A protein surface that mixes oily side chains with charged ones poses a double problem: a binder must cover the first without stranding the second away from water or a partner. The Clp R domain of the rice chloroplast chaperone ClpC3 offers such a site, spread over helices and loops.

Target sequence: FDMFTDKAIKAIMMAQEEARRLGHHAAGSEQLLLGVIGEGTGIGAKVLRGAGLSLKAARAEVEKMAGRGPGMVPMEIKFTPAAKNVLQASQEEAHQLGHNYVGSEHLLLGLLREHGAALVVLKNFQADPSNIRSEVIRMISD

Starting antibody Fv: VH: QVQLVQSGAEVKKPGASVKVSCKASGYTFTFFVIHWVRQAPGQGLEWMGYIDPRRGEPKYNEKFRGKATMTSDTSASTAYMELSSLRSDDTAVYYCARRALIGTGFAYWGQGTTVTVSS VL: DIVMTQSPSTLSASVGDRVTITCKASQDIKSYLAWYQQKPGKAPKLLISDASTLQSGVPSRFSGSGSGTEFTLTISSLQPDDFATYFCQQTYNLPLTFGQGTKLEIK

The predicted pose of the binder on its target:
Amino acid sequence: FDMFTDKAIKAIMMAQEEARRLGHHAAGSEQLLLGVIGEGTGIGAKVLRGAGLSLKAARAEVEKMAGRGPGMVPMEIKFTPAAKNVLQASQEEAHQLGHNYVGSEHLLLGLLREHGAALVVLKNFQADPSNIRSEVIRMISD
Amino acid sequence: QVQLVQSGAEVKKPGASVKVSCKASGYTFTFFVIHWVRQAPGQGLEWMGYIDPRRGEPKYNEKFRGKATMTSDTSASTAYMELSSLRSDDTAVYYCARRALIGTGFAYWGQGTTVTVSS
Amino acid sequence: DIVMTQSPSTLSASVGDRVTITCKASQDIKSYLAWYQQKPGKAPKLLISDASTLQSGVPSRFSGSGSGTEFTLTISSLQPDDFATYFCQQTYNLPLTFGQGTKLEIK
């Protein structure tokens, strides 16, 4: 019974808007990361802010790394295979924690499992994935 | 659980107007556009347009520009579609629909509203 | 406008048959295609998104394939509950457009 919370839904939708802003036809794991930051209020956003990521700086890094897309963006933005893997991993993380919901914290845990563009962004901000995971678990248990 | 509940059937005379409502529940209304789809008797499905409740902005299939007016009331989590200057060929079932969060297509549909226009 | 053409328009088959419905797009829509089932008097039900992704709660005898301009819905072993009309839809560009429908009749 994996149900996304309102905060997770907002993060997912903001990821699609970030891809659209840059003219991409699909949202990648790097756009999901921006969505978690941009949602602003959930555990995922709080952990990333505490790790030194602001939305403005992360947007700039994502644009530098991924560039602009071809434009003529379809009505509905899809997710790349990497982003779909993150979404699946997020559901697995929630299940392993005994949760019947998927929150922004689980999206962040899923992002840490995908060896792709989101982790490159975190590395470029010197944000250690191991520390981020520990902080998520601490805040969930708090 | 996501639900879209539409207003009841309408019988109208040519030249009248009708306003169909679609009340959304089980999600944050402003997160998704509401699409409108027409199905004439014995016919297929035809996309009419959508209303973006966050911006209050509609987007129309050009075939229905001037015939349909799509609006929303965020305080009531309700989308509306008004059909003006009704003709007999406006007789159809009208559906509201919302996209899936992940993937393509309309995962959620209202039950449909039958509009009958007869002289 | 992107024209979606289904074939056949009507299909008669027996329980247990393998059934295939084809949908052709007038231009490349990549994998932006959905399949719906509609029973008389009911709203359409989403079966398949992204050309091939089965929706939750949809029986595994349904499958979708294709990309670009040609797409296929397959029912591997037809059941009595599968009597319905099937529509494809492109979600690539506005206006969104549906195929004309395929009526599946079970004998």

All structures and binding changes here come from computational predictions for each mutant, not from measurements. Numbering runs sequentially along each chain; antibody residues are marked VH or VL, and all others belong to the target.

At the start, VH Phe31, Phe32 and Leu101 gather around target Ile9, while VH Ile102 meets target Phe4, Phe79 and Leu87. VL Tyr32, Tyr92 and Leu94 lie along the target loop spanning Pro74 to Lys78. VH Thr28 and VH Arg99 hydrogen-bond to Asp6 and Gln16, respectively, and VL Asp50 forms a salt bridge with Lys84. Each mutant is made from, and compared with, the running best, initially this design.

## Mutant 1: VH 104 and 105

VH Thr104Ser + VH Gly105Lys is predicted to impair binding severely. Both original residues only graze Glu76, with VH Thr104 also brushing Lys78, and the mutant cannot be placed reliably on the target. Lysine might seem a natural partner for glutamate, but replacing glycine adds bulk and restricts the backbone. That is a plausible cost, though neither swap is isolated.

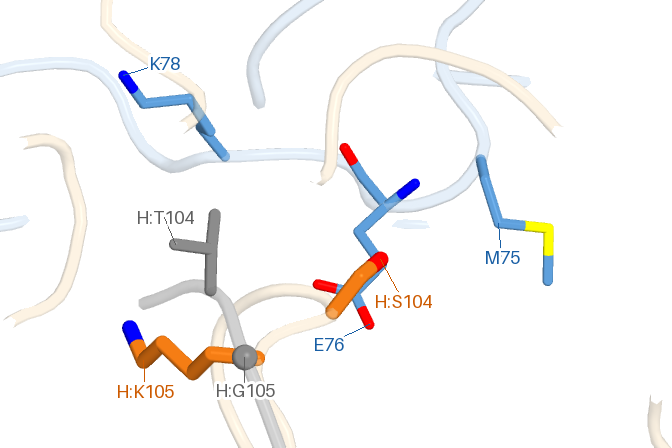
VH Thr104Ser + VH Gly105Lys, laid onto the earlier pose near Met75, Glu76 and Lys78, with old side chains gray, new ones orange and target residues blue. Here and below, any dashes link polar atoms that lie close in one sampled model; the text counts only contacts that most of the models share.

## Mutant 2: VH 105

VH Gly105Arg ranks worse than the running best. The glycine's faint contact with Glu76 gives way to an uncertain binding arrangement. A nearby opposite charge is apparently not enough, perhaps because this part of CDR-H3 lacks room for a long side chain.

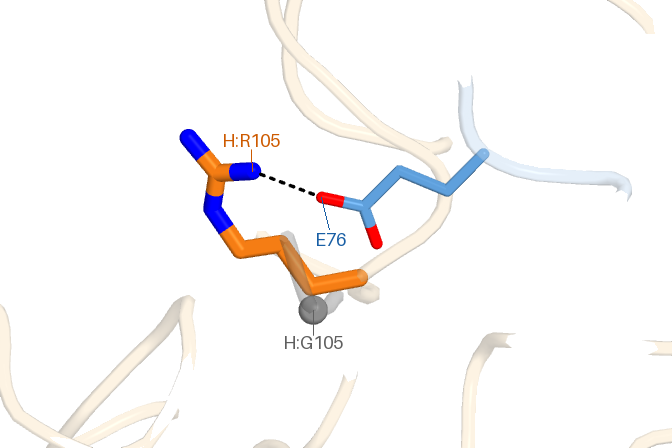
VH Gly105Arg beside target Glu76.

## Mutant 3: VH 101

VH Leu101Met is computed to be strongly unfavorable. Leucine nestles against Phe4, Ile9 and Ile12, whereas methionine yields no dependable complex. Both are hydrophobic and similar in size, which suggests that leucine's branched shape matters here.

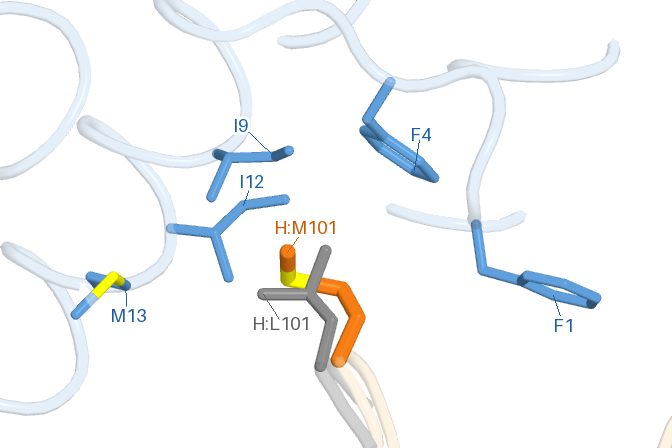
VH Leu101Met among target Phe1, Phe4, Ile9, Ile12 and Met13.

## Mutant 4: VH 57 and VL 32

VH Glu57Thr + VL Tyr32Gln ranks far worse. VH Glu57 has no consistent target contact, but VL Tyr32 hydrogen-bonds to the His25 backbone and rests against Pro74 and Lys78. The mutant's placement is uncertain. Polar glutamine may cover proline poorly, although an indirect effect of the VH swap cannot be excluded.

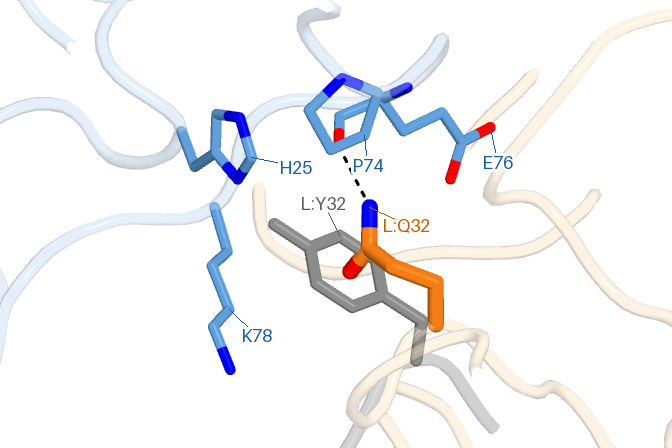
VL Tyr32Gln near target His25, Pro74, Glu76 and Lys78.

## Mutant 5: VH 32

VH Phe32Tyr is predicted to impair binding greatly. Phenylalanine lies against Ile9 and Met13, and adding just a hydroxyl leaves no trustworthy pose. Burying that polar group among oily side chains would probably cost it its water without supplying a good partner.

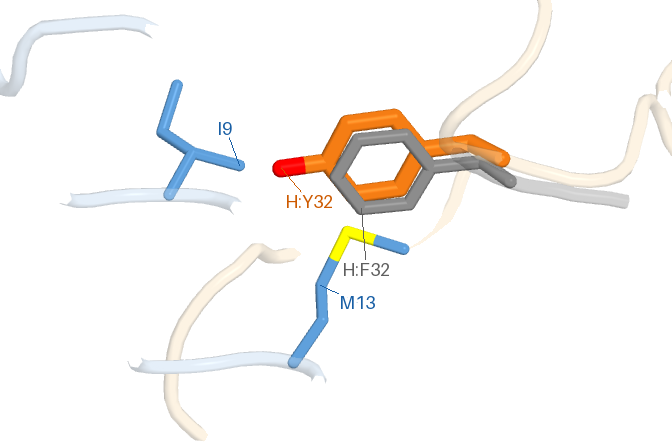
VH Phe32Tyr with target Ile9 and Met13.

## Mutant 6: VH 104 and VL 92

VH Thr104Ile + VL Tyr92Phe is predicted to improve binding, and both swaps enter the running best. VH Ile104 presses against Glu76, which threonine only skimmed. VL Phe92 keeps the tyrosine's contact with Pro74 and gains a main-chain hydrogen bond to the Met75 backbone.

Even glutamate has a hydrocarbon stretch to pack against, so less polar side chains may seat this target loop more closely. The credit belongs to the pair, since neither swap appears alone.

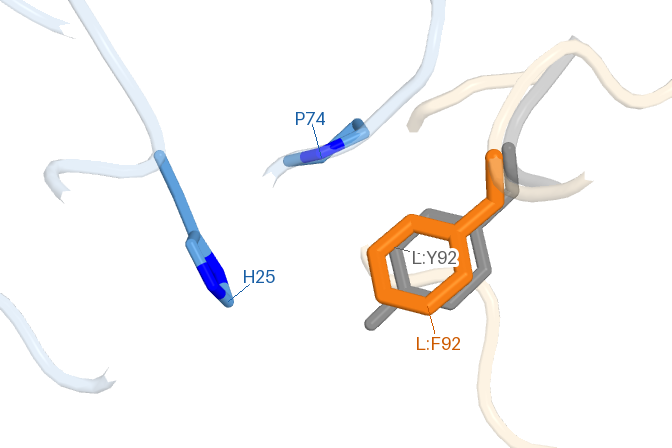
VL Tyr92Phe beside target His25 and Pro74.

## Mutant 7: VH 101

VH Leu101Tyr ranks far worse than the updated running best. Leucine's fit against Phe4, Ile9 and Ile12 has no reliable counterpart in the mutant. A large, rigid ring probably fits this patch poorly, consistent with the shape preference suggested by methionine.

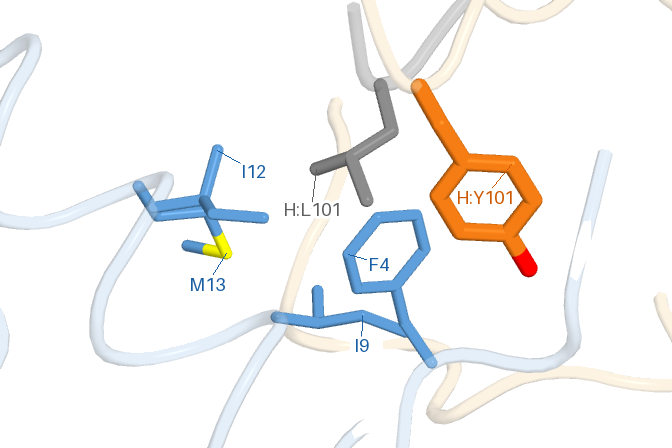
VH Leu101Tyr among target Phe4, Ile9, Ile12 and Met13.

## Mutant 8: VH 31

VH Phe31Trp is computed to be unfavorable. In the running best, phenylalanine touches Asp6, Ile9, Lys10 and Met13; tryptophan keeps all but Asp6. The hydrogen bonds from VH Thr28 to Asp6 and from VL Phe92 to Met75 also disappear. The larger ring may shift the whole antibody, disturbing contacts well beyond the swap.

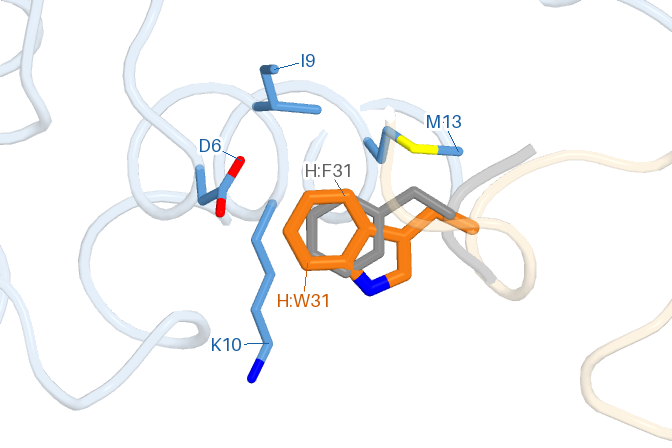
VH Phe31Trp against target Asp6, Ile9, Lys10 and Met13.

## Mutant 9: VH 31

With VH Phe31Asp, the design ranks worse. Aspartate only skims Ile9 and Met13 and loses the ring's contacts with Asp6 and Lys10. Elsewhere, VH Ile102 picks up Phe1, while VL Asp50 stops packing against Lys78. A short, charged side chain seems a poor cover for this helix face, and no salt bridge to Lys10 appears in return.

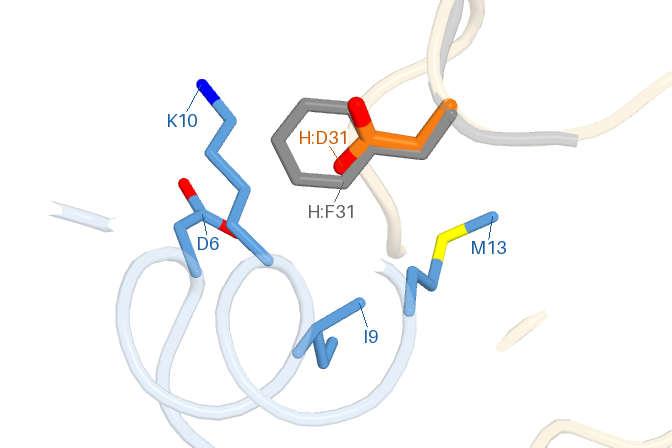
VH Phe31Asp with target Asp6, Ile9, Lys10 and Met13.

## Mutant 10: VH 102 and 105

VH Ile102Met + VH Gly105Asn is computed to be highly unfavorable. In the running best, VH Ile102 sits against Phe4 and Leu87, and the VH Gly105 backbone hydrogen-bonds to Glu76. The mutant's contacts cannot be read with confidence. Losing glycine may distort the loop, but losing isoleucine's branching could also contribute.

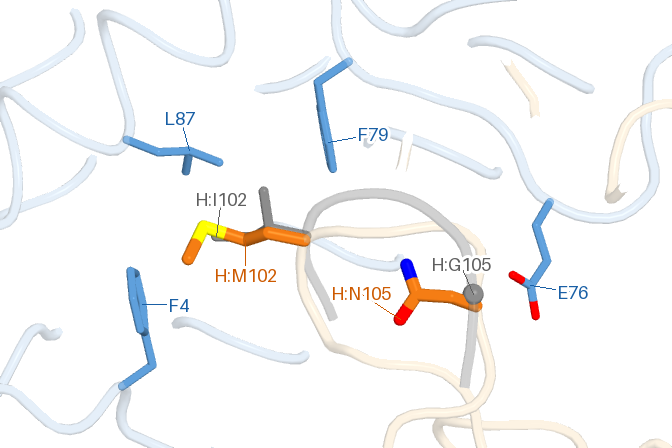
VH Ile102Met + VH Gly105Asn near target Phe4, Glu76, Phe79 and Leu87.

## Mutant 11: VH 101 and 104

VH Leu101Phe + VH Ile104Thr is predicted to impair binding sharply. The swaps replace the leucine that meets Phe4, Ile9 and Ile12 and the isoleucine that meets Glu76, leaving no convincing complex. Phenylalanine may be too bulky even without tyrosine's hydroxyl, though the simultaneous return to threonine clouds that inference.

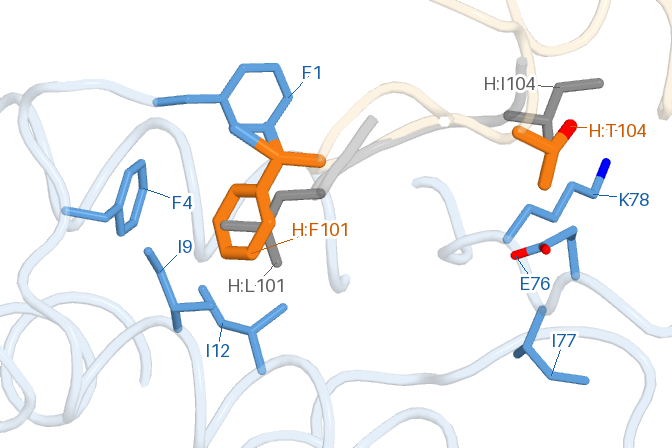
VH Leu101Phe + VH Ile104Thr with target residues including Phe4, Ile9, Ile12 and Glu76.

## Mutant 12: VH 101 and VL 50

VH Leu101Tyr + VL Asp50Ala ranks far worse. Besides replacing leucine at the hydrophobic patch, it removes the side chain that pairs with Lys84 and leans on Lys78, and no reliable pose emerges. Because the tyrosine swap alone already ranks far worse, this mutant cannot reveal what the salt bridge is worth.

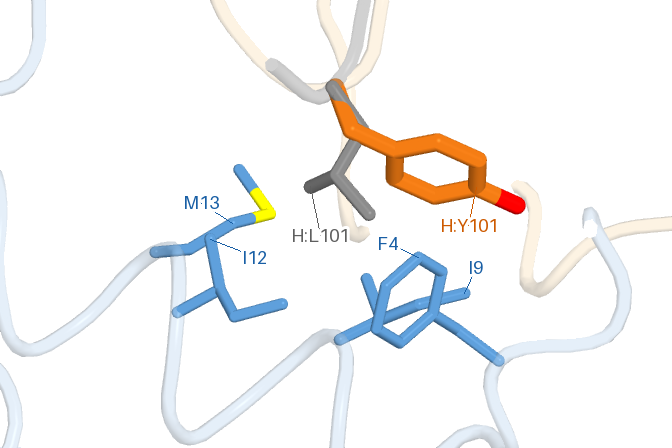
VH Leu101Tyr, laid onto the earlier pose, with target Phe4, Ile9, Ile12 and Met13.

## Mutant 13: VH 31 and 102

VH Phe31Asp + VH Ile102Leu is computed to be unfavorable. Aspartate again trades the ring's broad coverage for glancing contact with Ile9 and Met13, and VH Thr28 loses its hydrogen bond to Asp6. VH Leu102 retains Phe4 and Leu87 and adds Ile12 and Phe79. Leucine may therefore be acceptable here, but its wider reach does not rescue a design carrying the aspartate.

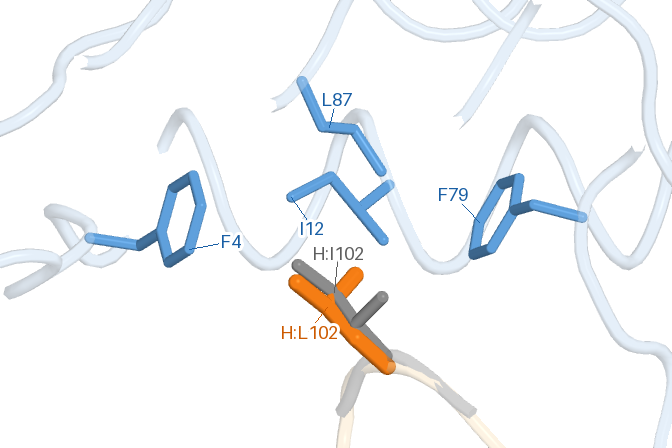
VH Ile102Leu among target Phe4, Ile12, Phe79 and Leu87.

## Mutant 14: VL 32

VL Tyr32Ile is predicted to improve binding greatly and joins the running best. Isoleucine keeps the contact with Pro74 but gives up tyrosine's hydrogen bond to His25 and its packing against Lys78. Elsewhere, the VL Thr91 backbone gains a hydrogen bond to the Glu76 backbone, while VH Phe31 loses contact with Lys10 and VH Tyr50 with Met75.

A compact hydrophobic side chain may let the target loop settle against CDR-L3 while covering proline better than glutamine would. The contacts alone do not explain so large a gain.

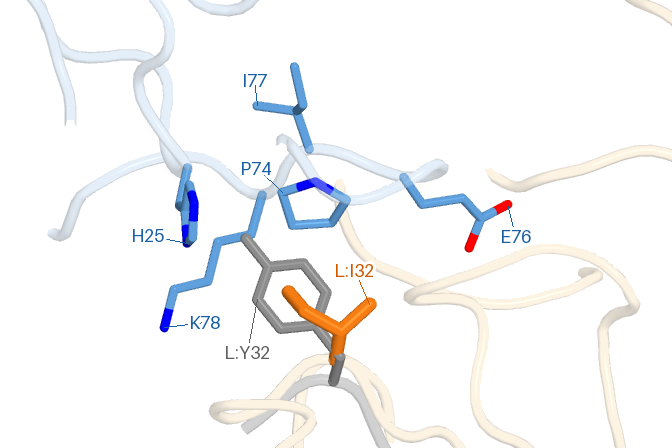
VL Tyr32Ile near target His25, Pro74, Glu76, Ile77 and Lys78.

## What the predictions favor

The overall best design carries VH Thr104Ile + VL Tyr32Ile + VL Tyr92Phe. It ranks far better than the start and has a confidently modelled interface.

Final sequences: VH: QVQLVQSGAEVKKPGASVKVSCKASGYTFTFFVIHWVRQAPGQGLEWMGYIDPRRGEPKYNEKFRGKATMTSDTSASTAYMELSSLRSDDTAVYYCARRALIGIGFAYWGQGTTVTVSS VL: DIVMTQSPSTLSASVGDRVTITCKASQDIKSILAWYQQKPGKAPKLLISDASTLQSGVPSRFSGSGSGTEFTLTISSLQPDDFATYFCQQTFNLPLTFGQGTKLEIK

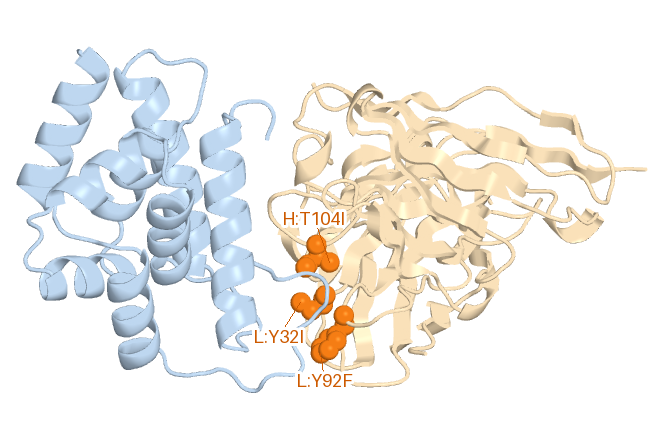
The final complex, with the target pale blue, the antibody pale orange and the side chains changed from the start as orange spheres.

On the target's hydrophobic patch, the predictions favor closely fitting nonpolar side chains: phenylalanines at VH 31 and 32 against Ile9, leucine at VH 101 against Ile9 and Ile12, and a branched aliphatic residue at VH 102 against Phe4, Phe79 and Leu87.

Along the Pro74 to Lys78 loop, they favor hydrophobic cover from VL Ile32 and the pair VH Ile104 and VL Phe92, with VL Leu94 retained beside Met75. The backbones of VL Thr91, VL Phe92 and VH Gly105 supply hydrogen bonds. Polar side chains complete the interface, although their individual value is untested: VH Thr28 meets Asp6, VH Arg99 meets Gln16, VL Ser31 meets Lys78, and VL Asp50 and VL Thr53 meet Lys84.

The predictions argue against tryptophan or aspartate at VH 31, an added hydroxyl at VH 32, methionine or aromatic rings at VH 101, and giving up glycine at VH 105, even for a charge that looks complementary.